# Designing a nanobody against acyl carrier protein

The target is an acyl carrier protein from Pseudomonadota.

Target sequence: MSTKLESEVISVVESALELKPGQLGAESKAEEIEKWDSLGQLSILVALDKLFDGKIATITDMAEADSMPRILAILRQHALI

Starting nanobody (VHH), numbered sequentially along the chain: QVQLQESGGGLVQAGGSLRLSCAASGNISSFINMGWYRQAPGKERELVASILIVGFTNYADSVKGRFTISRDNAKNTVYLQMNSLKPEDTAVYYCAAARSPGGSILRLEEEEVDYWGQGTQVTVSS

Computed backbone of the complex, before any changes:
Amino acid sequence: MSTKLESEVISVVESALELKPGQLGAESKAEEIEKWDSLGQLSILVALDKLFDGKIATITDMAEADSMPRILAILRQHALI
Amino acid sequence: QVQLQESGGGLVQAGGSLRLSCAASGNISSFINMGWYRQAPGKERELVASILIVGFTNYADSVKGRFTISRDNAKNTVYLQMNSLKPEDTAVYYCAAARSPGGSILRLEEEEVDYWGQGTQVTVSS
């Protein structure tokens, strides 16, 4: 199984938050983005879990990851990207 | 209108096991977070376990490793498997459900609960 690209993860999170293409980057934080609220966080988790075949639900730290740097770091720690 | 009905409580000796069930009259896939609270006589009600719709689970430290929460959307049922029971687990156990996330996604906070079950008694004898 191939790993996913960082750019794919950014795109998935962007789409989950209903943002326009290019509005989310690798350094984006929830505190800077109105749509990244509690419902937005849930949407991100659902989308990432689908992208990674159900593996995200086993990674407790991801549930409250509120920035792209944190999300990407967790994914790298688990060899998912 | 959603109704939650607990079952599976009873009397068990220490070291034993029980499986609690919470049957919903509606589709439980519409609940963001579901879980179990318990209240022992003279104590405040406390969260035992919760399960988020995406599958993340949260457990009180006192039950971690002994209790397992799960949900079966096809049966509209949430379960709490309770192993290695202790007298300290004696309480009324309540099913709880929330439609909206609170400030903490993982924890099912009492203030976020929209529906409560009537409770089922669990008694663990020494």

All structures and outcomes described here come from a structure prediction model rather than from measurement, and real binding may differ.

## G102S and G103L

The first mutant replaces two adjacent glycines in the binder's CDR3 loop with serine and leucine. The model cannot place the starting nanobody on the target with confidence, so neither glycine has a known partner.

The mutant is predicted to bind more weakly than the start, and its placement is also uncertain. Glycine allows backbone angles that other residues find difficult, so losing two may restrict the loop, but there are no reliable contacts to check this against.

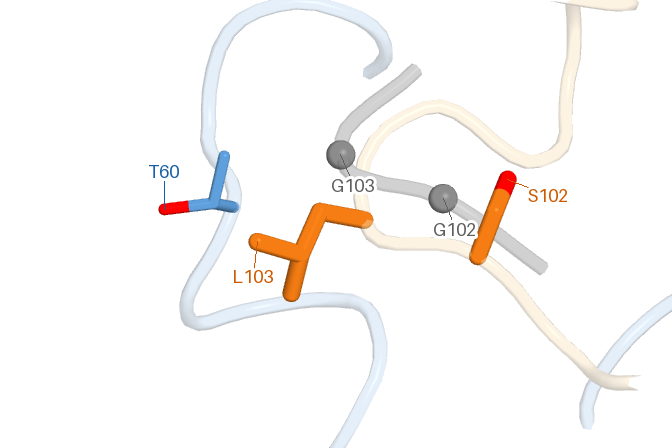
G102S and G103L near target T60, with the old binder laid onto the new pose, old side chains in gray, new ones in orange and target residues in blue. Here and below, any dashes link polar atoms that lie close in one sampled model; a bond that most other predictions lack is treated as absent in the text.

## G102D

Here binder G102, which has no established contact in the starting design, becomes a negatively charged aspartate.

The calculation disfavors the change, and the nanobody still has no settled position. Aspartate both reduces backbone freedom and adds a charge that is costly to bury, and either could contribute.

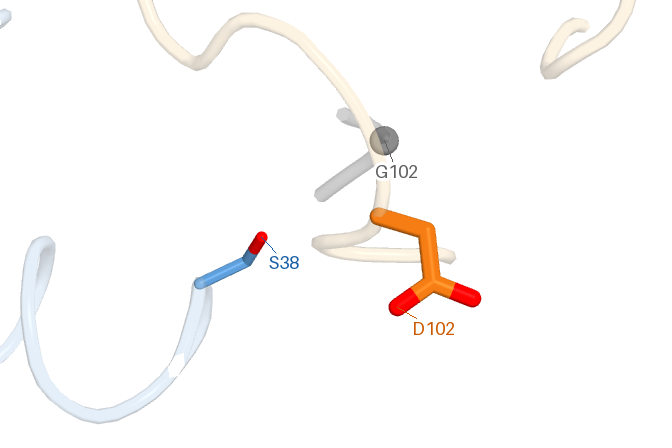
G102D shown with target S38.

## G102S and L106E

Serine at binder position 102 is now paired with a swap of leucine for glutamate further along CDR3. Neither original residue can be assigned a target partner.

This pair underperforms in silico, with no dependable pose to explain why. Every mutant so far has removed G102, which hints that the glycine is useful, although only G102D tests that position alone.

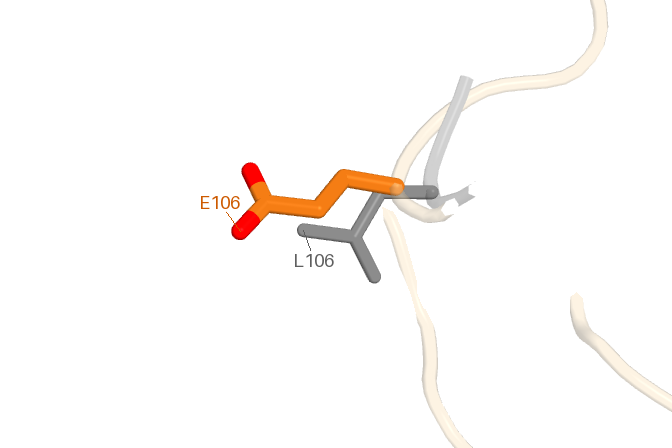
L106E, with the old binder laid onto the new pose and no target residue close enough to be drawn.

## P101F

Binder P101, also in CDR3 and without known contacts, gives way to phenylalanine. This exchanges a small ring that constrains the backbone for a large aromatic side chain.

The result is expected to be a weaker binder, and its docking remains unclear. Proline may help shape the loop in a way that extra hydrophobic surface cannot replace.

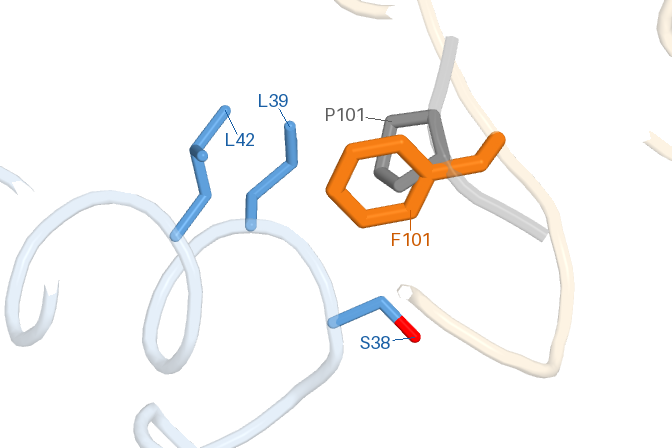
P101F shown with target S38, L39 and L42.

## V54R

In the binder's CDR2, the short, hydrophobic V54 becomes a long, positively charged arginine. What the valine touches in the starting design is unresolved.

By the score, the mutant is inferior to the start. Arginine can pair with acidic residues, of which this target has many, but no trustworthy arrangement emerges to show such a pairing.

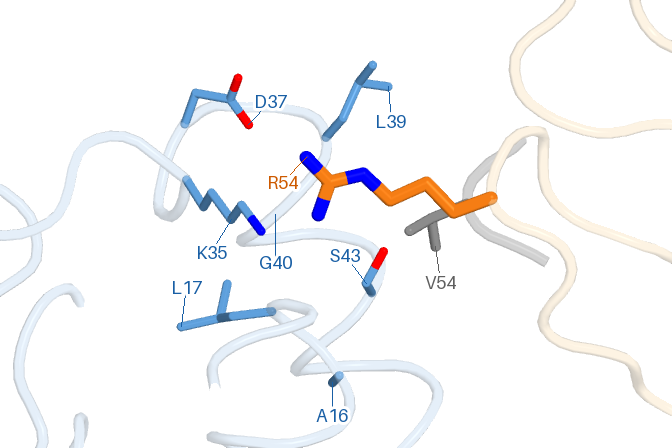
V54R with target residues including L17, K35, D37 and L39, the old binder laid onto the new pose.

## I53M and F56W

Two CDR2 residues with no established partners change together. Binder I53 becomes the unbranched methionine, and F56 grows into tryptophan.

Weaker binding is predicted. The model is still unsure where the nanobody sits, so there is no structural explanation, and the cost cannot be assigned to either mutation.

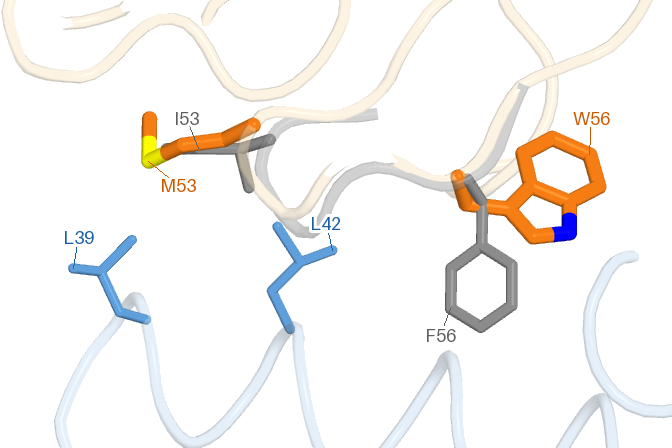
I53M and F56W with target L39 and L42, the old binder laid onto the new pose.

## V54F and P101F

This mutant puts phenylalanine into both CDR2 and CDR3, replacing binder V54 and P101, whose contacts are unknown.

It underperforms the start in silico and yields no reliable pose. Since P101F is disfavored alone, the result says little about V54F, except that it does not rescue the proline mutation.

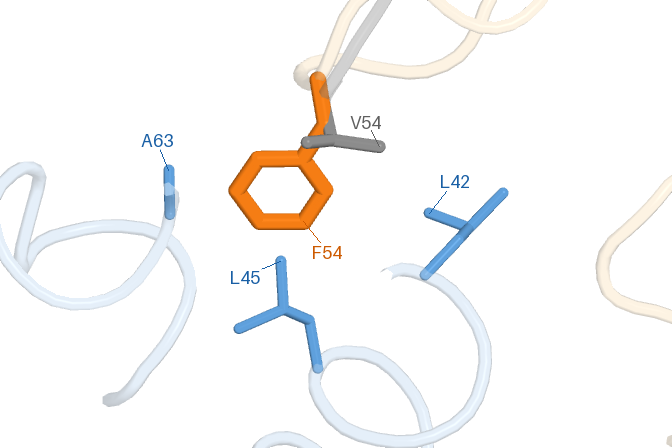
V54F with target L42, L45 and A63, the old binder laid onto the new pose.

## S104K

Binder S104, a small polar CDR3 residue with no assigned contact, is exchanged for lysine.

The calculation rates the mutant about level with the start, which remains the running best. Placement is still uncertain, and the added positive charge brings no evident benefit.

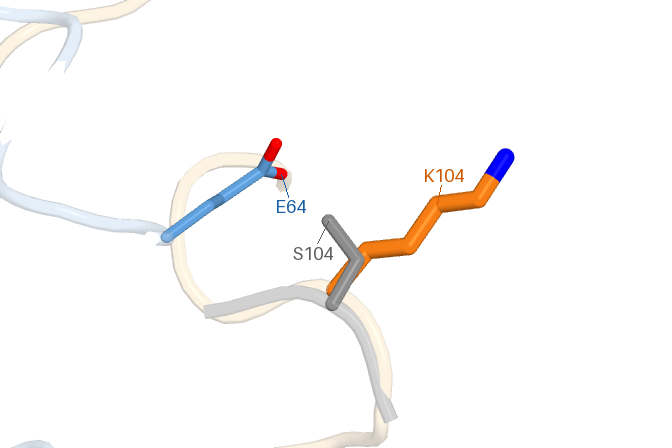
S104K shown with target E64.

## F56M

Binder F56 in CDR2, without a defined partner in the starting design, changes to methionine. The side chain stays hydrophobic but trades a rigid ring for a flexible chain.

This mutant is predicted to bind more tightly and becomes the running best. The model now settles on a pose, with M56 resting against target A57, T60 and A63, all in helical parts of the protein. These short side chains probably form a shallow surface that methionine can follow more easily than a flat ring. As the only mutation, F56M earns the credit and is carried forward.

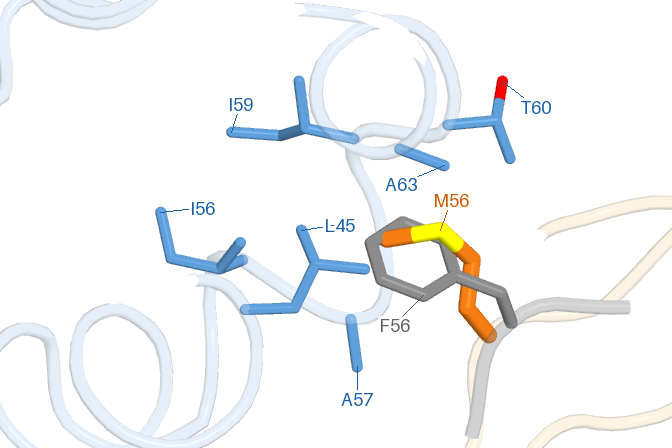
F56M with target residues including A57, T60 and A63.

## V54I and I105L

Two conservative mutations are made on the F56M background. Binder V54, which lies against target D49, gains a carbon to become isoleucine. Binder I105 in CDR3, which touches target S38 and Q41, becomes its isomer leucine.

The pair is expected to make a much stronger binder, and both mutations join the running best. I54 now meets target V46 and A57, while L105 lies against Q41, L42 and L45. Binder L106 also picks up target T60, although M56 loses A63.

Both mutated positions have moved from polar partners toward hydrophobic ones. Burying those nonpolar helical surfaces is the likely source of the gain, though the share due to each mutation is unknown.

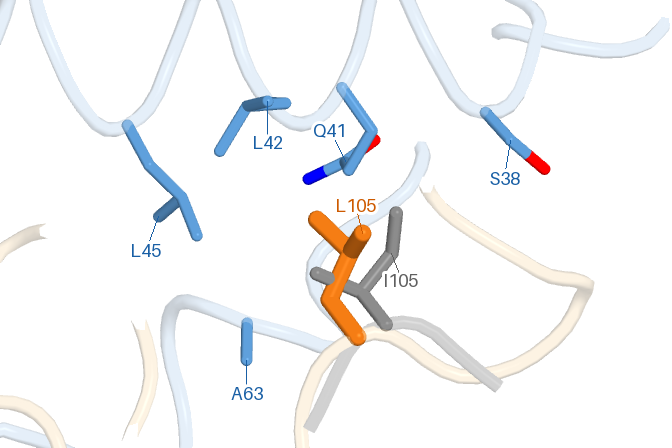
I105L with target S38, Q41, L42, L45 and A63.

## I32F and G103W

Binder I32 in CDR1 touches target L42, and G103 in CDR3 only grazes target S38. They are enlarged to phenylalanine and tryptophan, respectively.

The calculation disfavors this mutant relative to the running best. F32 keeps the same partner, W103 finds no consistent one, and binder I54 adds a contact with target D49. The rings thus reach no new target residue, and the tryptophan may leave hydrophobic surface exposed while restricting the loop.

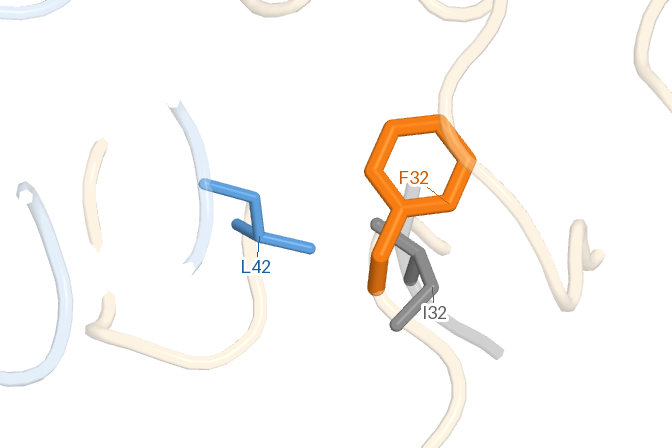
I32F shown with target L42.

## P101D and L105I

In the running best, binder P101 sits against target S38 and L39, and L105 against Q41, L42 and L45. This mutant turns the proline into aspartate and returns position 105 to isoleucine.

Predicted binding is far weaker, and the model can no longer place the nanobody reliably. Aspartate would put a charge beside the hydrophobic target L39 and remove proline's constraint on the loop. Isoleucine branches closer to the backbone than leucine and may reach target L42 and L45 less well. Isoleucine was compatible with a defined pose in the F56M mutant, which casts suspicion on P101D without isolating it.

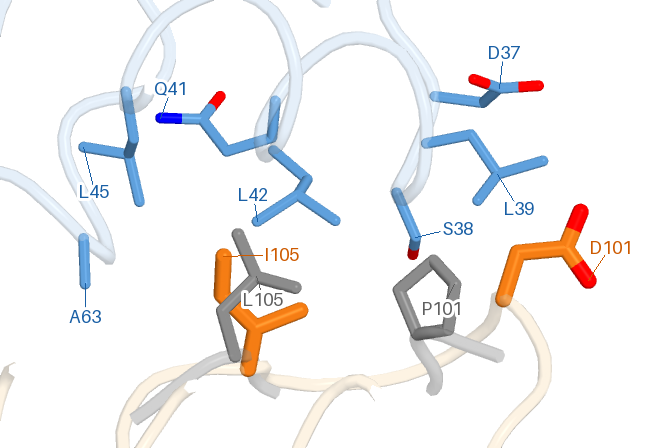
P101D and L105I with target residues including S38, L39, Q41, L42 and L45.

## L106Y

Binder L106, the CDR3 residue in contact with target T60, is replaced by tyrosine.

The mutant is inferior to the running best by the score. Y106 still touches T60, and binder I54 and M56 gain target D49 and A63, respectively, so the contacts do not explain the loss. Leucine may simply fit better here, and a longer list of neighbors is no guarantee of a better interface.

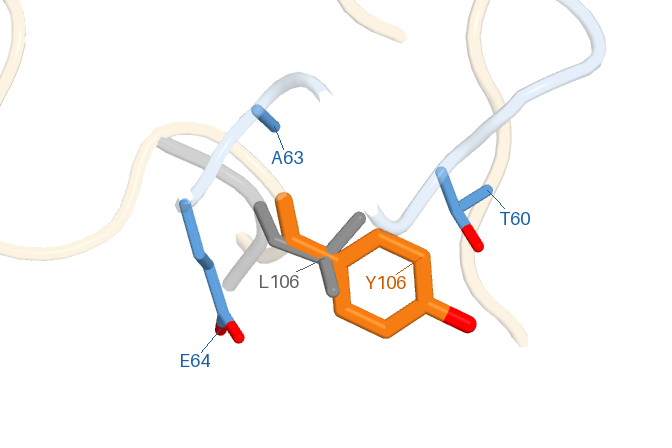
L106Y with target T60, A63 and E64.

## L105F and L106F

Both neighboring CDR3 leucines become phenylalanine. Beforehand, binder L105 covers target Q41, L42 and L45, and L106 touches target T60.

This is expected to be a much weaker binder. F105 moves to the acidic target E64, while F106 takes over Q41, L42 and L45 and also touches A63. Binder I54 gains target L45 as well. The exchange of partners suggests that two adjacent rings cannot fit where the leucines did, forcing the loop into a less favorable arrangement.

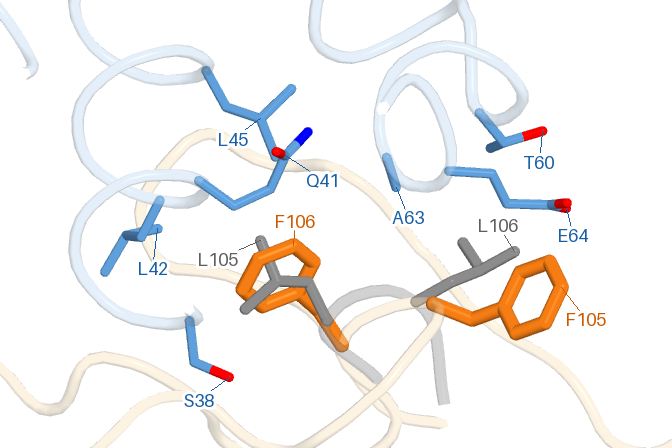
L105F and L106F with target residues including Q41, L42, L45, T60, A63 and E64.

## I32V and L105F

Binder I32, next to target L42, is shortened to valine. L105, against target Q41, L42 and L45, again becomes phenylalanine, this time with L106 retained.

The mutant underperforms the running best in silico. V32 still touches L42, and F105 keeps L42 and L45 but trades Q41 for A63, which binder M56 also reaches. The backbone of binder G102 loses a hydrogen bond to target S38. The ring may nudge CDR3 out of position for that bond, although the smaller valine could also contribute.

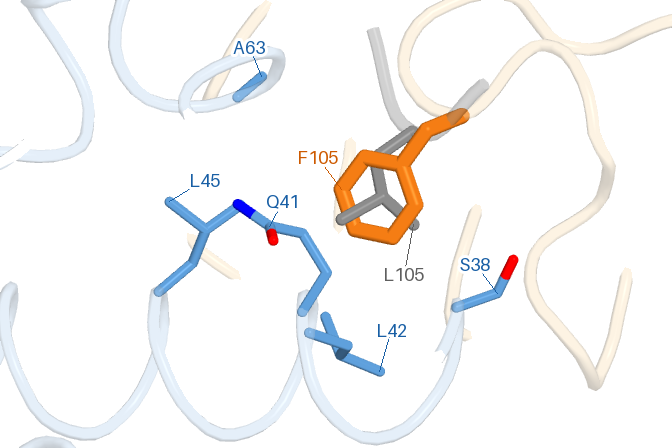
L105F with target S38, Q41, L42, L45 and A63.

## N58Y and R99L

Binder N58 in CDR2 becomes tyrosine, and R99 in CDR3 becomes leucine. Neither original residue makes a persistent contact with the target.

Tighter binding is predicted, and both mutations are carried into the new running best. The new side chains also lack steady target contacts, but binder I54 now reaches target L45 and D49 in addition to V46 and A57. The effect is probably indirect, perhaps through the way the loops are supported. I54 gained one or the other of these partners in disfavored mutants too, so they are an incomplete explanation, and neither mutation can be credited alone.

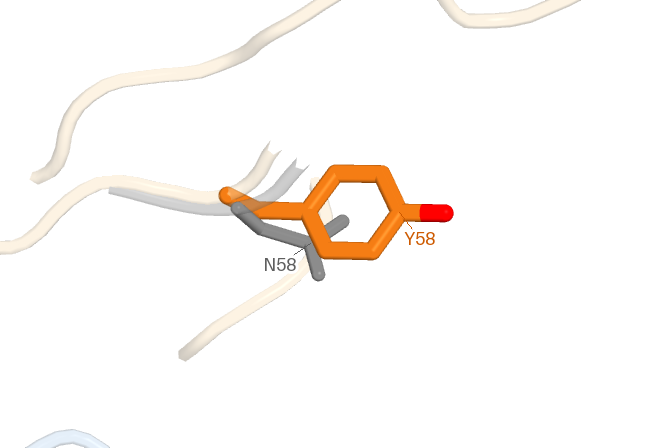
N58Y, with no target residue close enough to be drawn.

## N33S and S100R

Binder N33 in CDR1 changes to serine, and S100 in CDR3 to arginine. Neither starts with a consistent target partner.

Predicted binding is essentially unchanged, so the running best stays as it is. The replacements make no lasting target contact either, which fits the idea that these positions lie outside the interface and tolerate some variation.

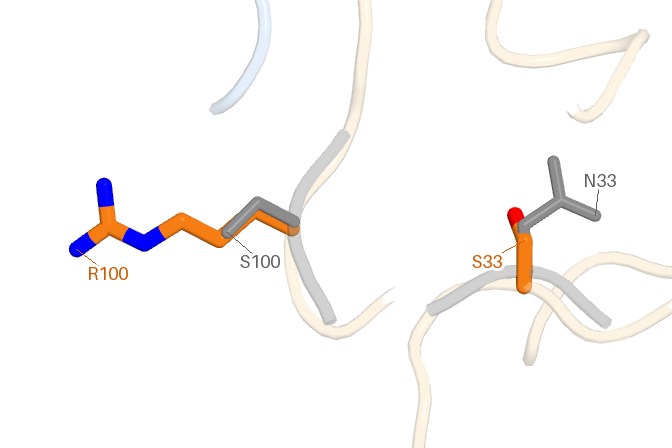
N33S and S100R, with no target residue near enough to be drawn.

## M56S and G102S

Serine replaces two interface residues. Binder M56 rests on target A57 and T60, and G102 forms a hydrogen bond to target S38 through its backbone.

The calculation strongly disfavors this mutant. S56 makes a hydrogen bond to the backbone of target A57 but gives up methionine's packing. S102 only brushes S38, with the backbone bond gone, while binder L106 gains target A63. The new polar contact apparently cannot make up for these losses. Either mutation could be costly, and the result agrees with the earlier mutants that removed G102.

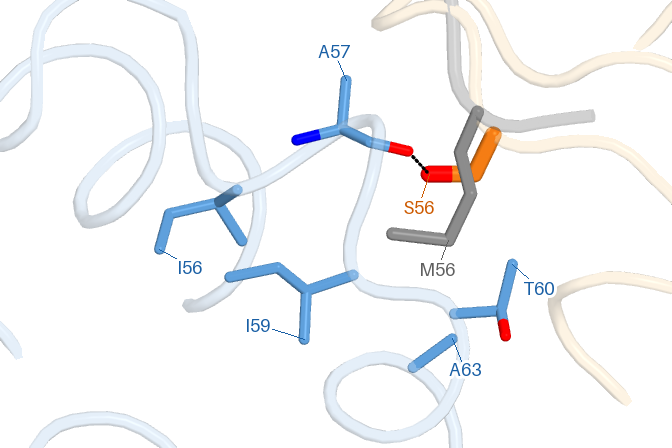
M56S with target I56, A57, I59, T60 and A63.

## I32V and M56H

Binder I32, touching target L42, is again trimmed to valine, while M56, against target A57 and T60, becomes histidine.

The mutant is predicted to bind far more weakly. V32 keeps L42, and H56 looks well connected: it touches target L45, I56, A57, T60 and A63 and forms hydrogen bonds to the backbone of target I56 and I59. Elsewhere, however, binder I54 loses A57, L105 loses L45 and L106 loses T60.

A plausible reading is that the rigid, polar ring settles in at the expense of its neighbors' hydrophobic packing. I32V is never tested alone, so it may share the cost.

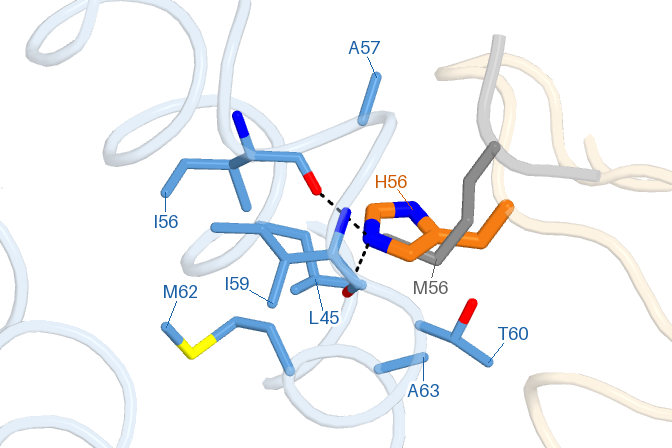
M56H with target residues including L45, I56, A57, I59, T60 and A63.

## The overall best design

The best design carries V54I, F56M, N58Y, R99L and I105L. It is expected to be a much stronger binder than the start, although its modelled interface is only moderately confident.

Final sequence: QVQLQESGGGLVQAGGSLRLSCAASGNISSFINMGWYRQAPGKERELVASILIIGMTYYADSVKGRFTISRDNAKNTVYLQMNSLKPEDTAVYYCAAALSPGGSLLRLEEEEVDYWGQGTQVTVSS

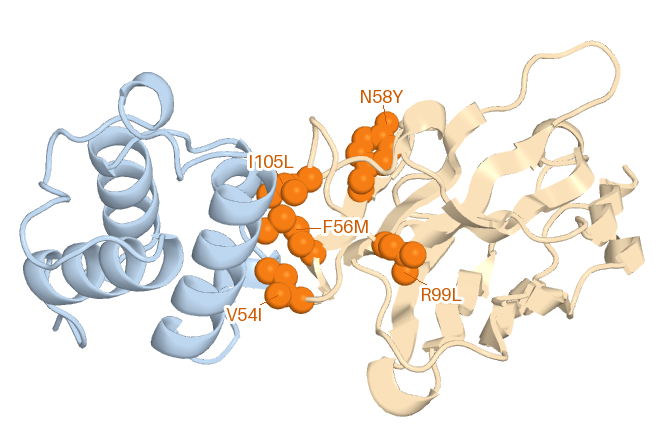
The whole final complex, with the target in pale blue, the binder in pale orange and the side chains that differ from the start as orange spheres.

## What this target wants from a binder

The predictions favor medium-sized, nonaromatic hydrophobic side chains against the target's helical surface. In CDR2, that means isoleucine at binder position 54, against target L45, V46, D49 and A57, and a flexible methionine at 56, over target A57 and T60. In CDR3, it means leucine at 105, against target Q41, L42 and L45, and leucine at 106, against target T60. Binder I32 in CDR1 adds further cover for target L42.

The calculations also favor keeping binder P101, which lies against target S38 and L39, and G102, whose backbone forms a hydrogen bond to S38. Away from the contact surface, binder Y58 and L99 are favored as a pair.

They argue against aromatic rings at binder positions 56, 105 and 106, against charged or polar replacements for the hydrophobic contact residues, and against replacing the CDR3 glycines, though much of this evidence comes from paired mutations. In these predictions, a new contact or hydrogen bond is a poor trade when it disturbs the packing around it.